The target was a DUF5655 domain-containing protein from Eubacteriales, possibly a single domain of it: MDVLRFFDRRPRELELYQAFAAKVLAARPDTHIRVLKSQITLENRHGFAFVSLPRRKVGEPSVVVSIGLPYRISSPRIWMAVEPYPNRWTHHLLLSDETQLDAELMGWITEAAAFAAAK

The starting binder was a 122-residue nanobody: EVQLQASGGGLVQAGGSLRLSCAASGSIDFIFIMAWYRQSPGKERELVAKSEVLSTTYADSVKGRFTISNDAAKNTVDLQMNSLKPEDTAVYYCNAKAAVLRSTYYVAQDVWGQGTQVTVSS

Here is the predicted structure of the unmutated complex.
């Protein structure tokens, strides 16, 4: 029910989130998912990825996927990257289509989960 | 509590068809994998067909003969089995991996249905 409220009147965004969460859970079934007011956190010992809604209108229904790594990803897919703490980078990318859940993205998720588990 | 109910097994002549159905019930937020496994006497349980978000996987021995289909809105998965052979004789089990709310977290839960016997006579 919390997930349905988070995506209230946003059925396409819900589908995109569920596709993302399904791939993460299939690969890492020990993942816990916490639904907060403004973001959904995927975590093991710590949060390694987040899902949120874009703050400004975009041309098509999308969700923001955010990935925590100890380094900066150099890829045009990264919409924005910030370093809130030394050697801890948060990368934001838009997910608008399920085919974007490819090996590259899932590789970053794998690294992020390992980084979070080692802290 | 999530439960799976399988149905559609039975006895069929070689070359015939059967349709297995599996329905999920209980406190489920969504199912992200639905699968059919089978187990013949003296063998380990083996994957027959698996439906994921963007992919479907079949055992080599059933490709072209079996088709898995799912309806995420109804939480059901069916296995259409055509051109059945005596070696398809087994107990068939449905399996689901679902995200289920536990306290304040959604966690993955692995759920198995009761087996349904399929017997293919020559």

The site on the target comprised helical residues (V3, Y17 to A19, A21 to K23, L25, A26, E98, T99), a strand from H32 to V35, and loop residues P29, T31 and L101. Numbering is sequential along each chain, not by an antibody scheme. All structures and binding effects here were computed; none were measured. The starting design, which had no reliable modelled pose, was the first baseline, and mutations carried forward only where stated.

The first candidate changed F to Y at position 32, in CDR1, which our calculations indicated strongly favored complex formation. A defined pose emerged, with Y32 against the target's helical A22, L25 and A26. Such small and aliphatic residues suit a flat ring, though the contacts did not explain why the added hydroxyl mattered. This became the baseline.

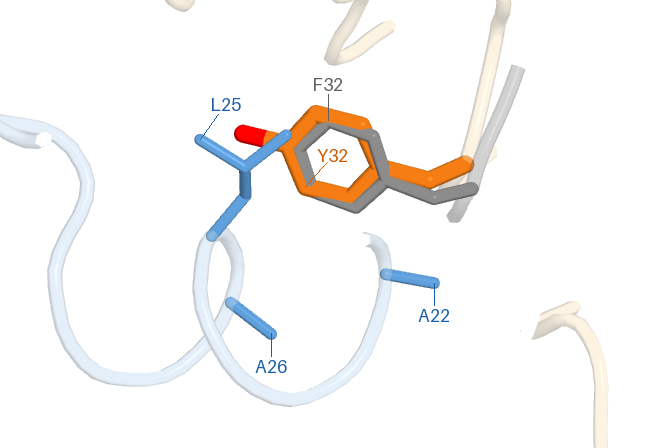
F to Y at position 32 beside target A22, L25 and A26, with the old side chain gray, the new one orange and target residues blue. Each close-up shows one of several predicted models, with close polar atoms joined by dashes; the text counts only contacts that most of the models share.

With V to G at position 107, in CDR3, the predicted hold on the target was far weaker. Valine had rested on target H32, and without it the pose became uncertain. Lost packing or a looser backbone may have been too costly for this baseline.

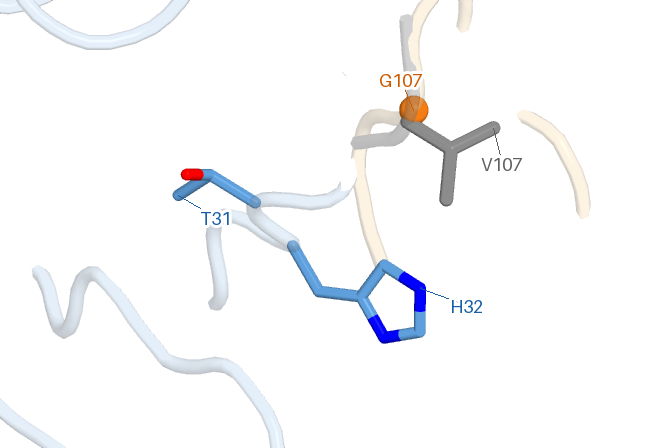
V to G at position 107, with target T31 and H32.

Given D to E at position 29, in CDR1, the binder was expected to bind much as before. Neither acid made steady contact, and binder Y106 lost its hydrogen bond to the backbone of target V3.

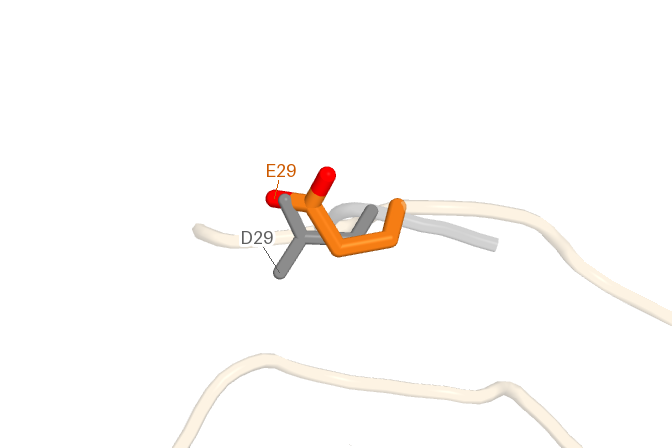
D to E at position 29, with no target residue near enough to draw.

The predicted outcome for three CDR1 mutations, F to T at position 30, Y to K at 32 and I to V at 33, was a large loss. F30 had lain against target Q18, Y32 had covered the helix, and binder I33 had grazed target A26. No dependable pose remained; removing both rings was a plausible cause, but the mutations were not separated.

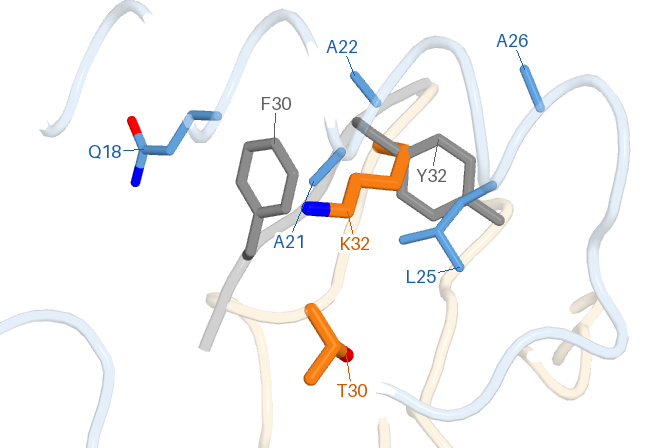
Y to K at position 32 and F to T at 30, overlaid on the earlier pose near target Q18, A22, L25 and A26.

The binder bearing Y to M at position 32 was modelled as engaging far less tightly than the baseline. It could not be placed with confidence, suggesting that hydrophobicity alone did not replace tyrosine on target A22, L25 and A26.

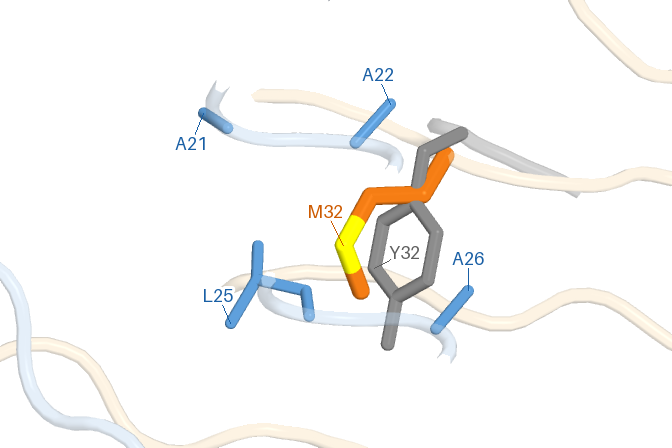
Y to M at position 32, overlaid on the earlier pose near target A22, L25 and A26.

Our calculations indicated that combining D to E at position 29, M to G at 34 and A to L at 99 favored complex formation. E29 now met target V3 and Y17, hydrogen bonding to the latter. In CDR3, alanine had only brushed target L25, whereas L99 reached target L25 and I33, a natural hydrophobic match. Position 34 made no steady contact either way, and binder Y106 lost its contacts with target V3. Credit could not be divided here, and all three entered the baseline.

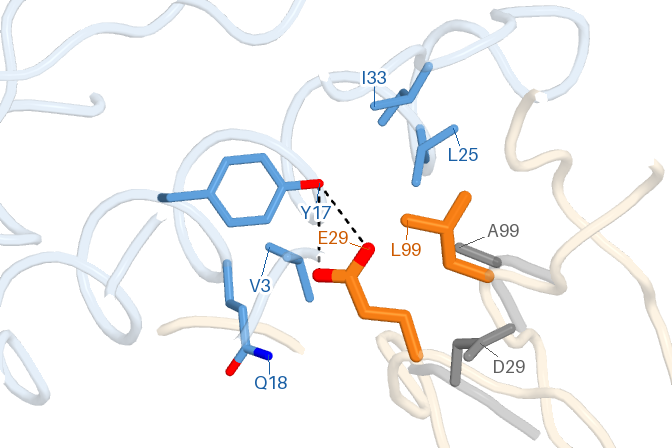
D to E at position 29 and A to L at 99, with target V3, Y17, L25 and I33.

With E to Y at position 29, V to F at 53 and Y to L at 106, the computed hold was far weaker. No clear pose survived. Besides E29's contacts, the baseline had CDR2's V53 on target A19 and A22, and Y106 on target V35, its backbone hydrogen bonded to that of target I33. Any of these could have been disrupted.

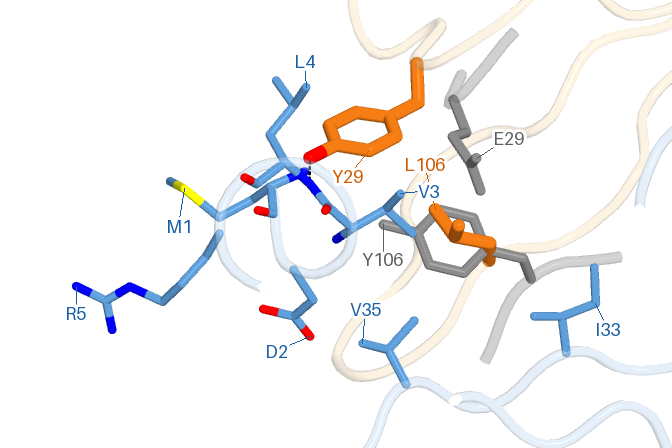
Y to L at position 106 and E to Y at 29, with target residues including V3, I33 and V35.

After Y to R at position 32, the binder was predicted to bind far less avidly. The pose was again unresolved. A flexible, charged side chain presumably made a poor substitute for tyrosine on the nonpolar target A22 and L25.

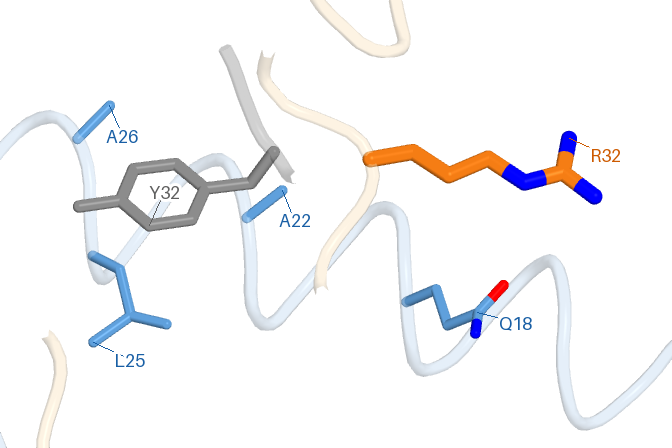
Y to R at position 32, with target Q18, A22, L25 and A26.

The modelled outcome for F to Y at position 30, Y to H at 32 and T to L at 104 was a large loss. F30 had sat on target Q18 and A22, Y32 on A22 and L25, and CDR3's T104 at the edge of R34. Keeping rings at both CDR1 positions did not preserve a trustworthy pose, though no single mutation could be blamed.

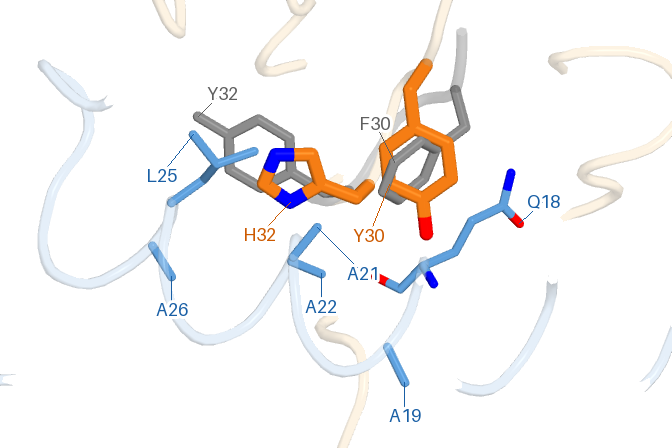
F to Y at position 30 and Y to H at 32, overlaid on the earlier pose near target Q18, A22 and L25.

The candidate bearing L to R at position 101, in CDR3, was expected to engage less tightly than the baseline. Leucine had no steady contact, and arginine only skimmed target M1 and D2. No salt bridge appeared, and the contacts left the loss unexplained.

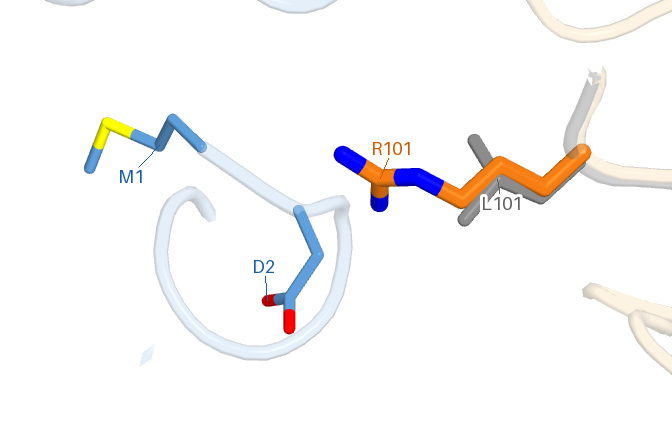
L to R at position 101, with target M1 and D2.

Our calculations indicated that A to I at position 108, in CDR3, strongly disfavored complex formation. Alanine had nestled against target P29, while isoleucine gave no settled pose, perhaps because its branched side chain lacked room.

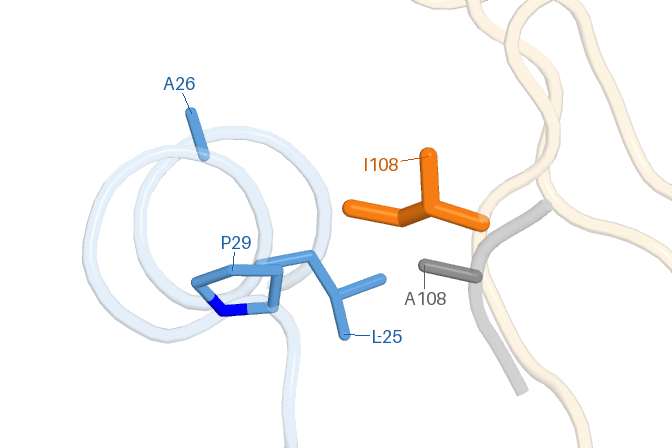
A to I at position 108, with target L25, A26 and P29.

With E to D at position 29, the predicted hold was weaker. The shorter acid lost the packing and hydrogen bond with target Y17 and scarcely reached V3. Glutamate's extra carbon therefore seemed useful in this baseline, unlike the earlier one, where neither acid engaged.

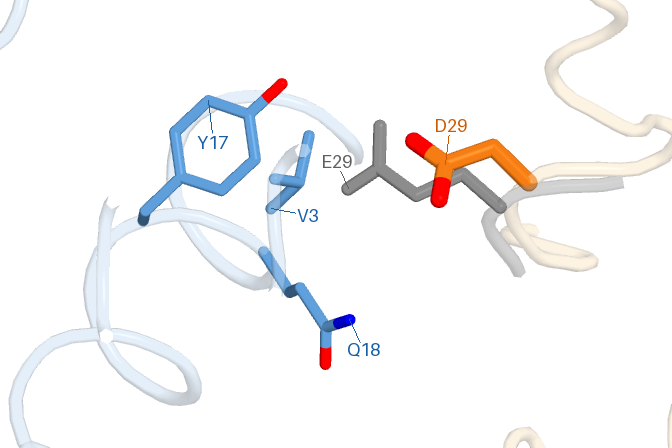
E to D at position 29, with target V3, Y17 and Q18.

Given Y to W at position 105, in CDR3, the binder was expected to bind about as before. Tryptophan kept tyrosine's packing on target H32 and R34 and added I33 and E43. Either ring apparently served, and broader contact brought no clear benefit.

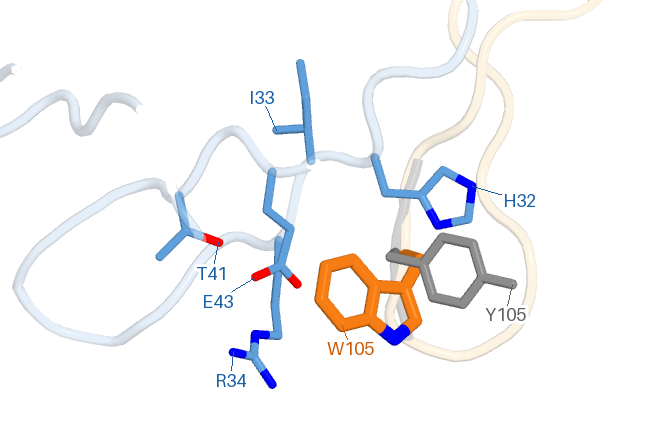
Y to W at position 105, with target H32, I33, R34 and E43.

The computed outcome for L to R at position 54, in CDR2, was a wash. Both side chains leaned on target E98, and the opposite charges formed no salt bridge.

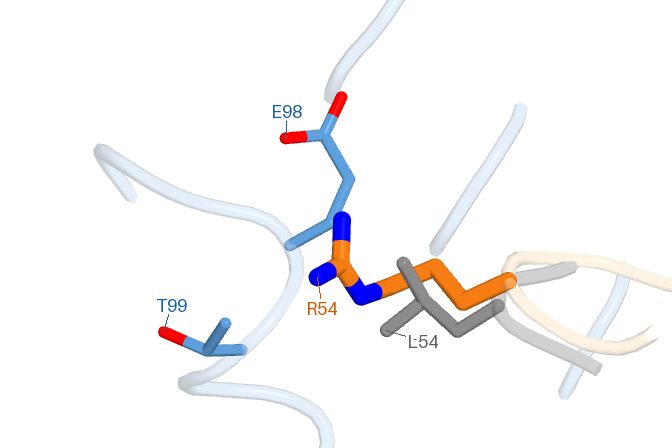
L to R at position 54, with target E98 and T99.

The binder bearing V to G at position 107, tried again on the current baseline, was predicted to engage more tightly. Valine's contact with target H32 gave way to a faint one with T31, while binder F30 gained target A21 and V53 gained target K23. With the intervening mutations present, glycine may have let the binder settle onto the helix, where earlier it had cost the pose. It joined the baseline.

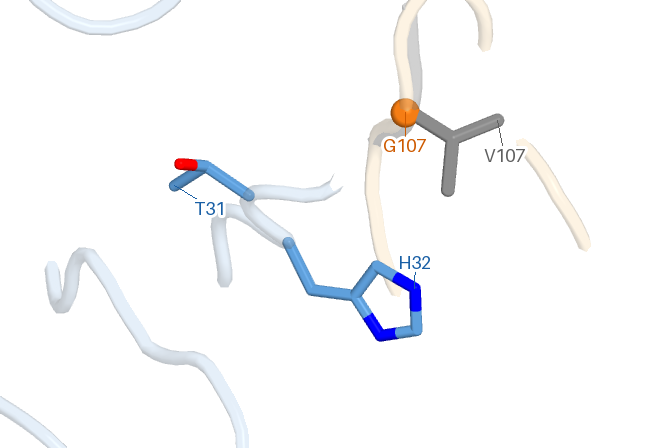
V to G at position 107, with target T31 and H32.

Our calculations indicated that L to V at position 99, Y to R at 105 and Y to L at 106 together strongly disfavored complex formation. V99 lost target I33 and hardly reached L25. R105 kept target H32 and formed a salt bridge with E43, but put positive charge near R34. L106 retained the backbone hydrogen bond while packing on target I33 instead of V35. In CDR1, Y32 gained target A26, but E29 lost packing on Y17, and F30 on A21 and A22. Poorer packing and repulsion may both have contributed.

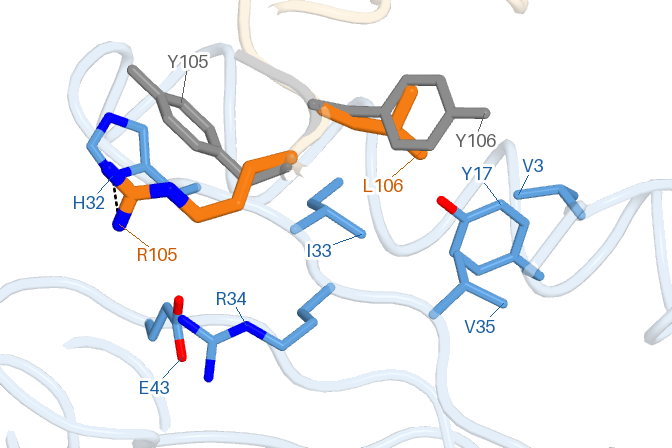
Y to L at position 106 and Y to R at 105, with target I33, R34, V35 and E43.

With F to L at position 30, the modelled hold was weaker. Leucine kept target Q18 and A22 but lost A21. Binder E29 also lost target Y17, although Y32 gained A26. Phenylalanine may have both covered the helix and positioned its neighbor.

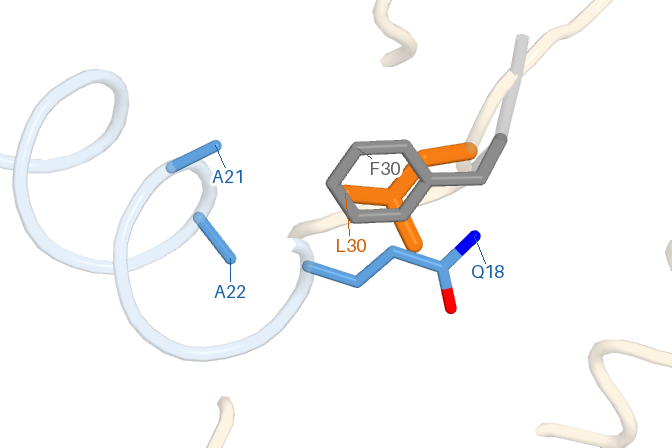
F to L at position 30, with target Q18, A21 and A22.

The best design carried E29, Y32, G34, L99 and G107, and had a confident modelled interface and far better predicted binding than the start: EVQLQASGGGLVQAGGSLRLSCAASGSIEFIYIGAWYRQSPGKERELVAKSEVLSTTYADSVKGRFTISNDAAKNTVDLQMNSLKPEDTAVYYCNAKALVLRSTYYGAQDVWGQGTQVTVSS

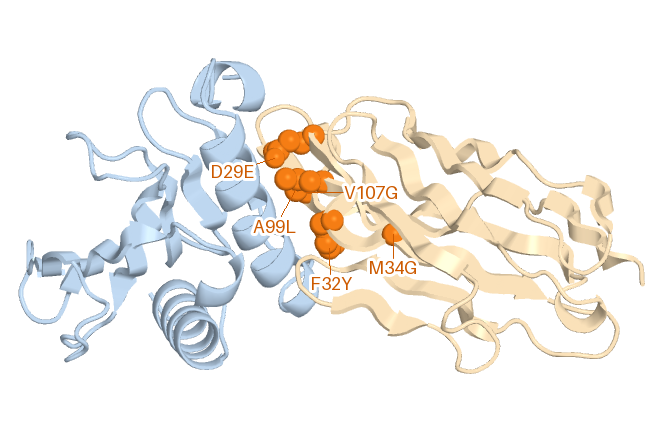
The final complex, with the target pale blue, the binder pale orange and side chains differing from the start as orange spheres.

On the target's helix, the predictions favored two binder rings: F30 over Q18, A21 and A22, and Y32 over A22 and L25. Position 32 fared poorly with phenylalanine, methionine or arginine. Binder E29 supplied the reach to target Y17, V53 lay on target A19 and K23, and L99 bridged target L25 and I33, although its contribution was never isolated.

Along the target's strand, they favored an aromatic at binder position 105 over H32 and R34. Binder Y106 paired with target I33 through the backbone and covered V35, while T104 hydrogen bonded to target R34; both were changed only in combinations. Position 108 needed to stay small beside target P29, and glycine at 107 helped only in the later background. The predictions argued against shortening E29, shrinking F30, enlarging A108, or counting on arginine to exploit nearby target acids.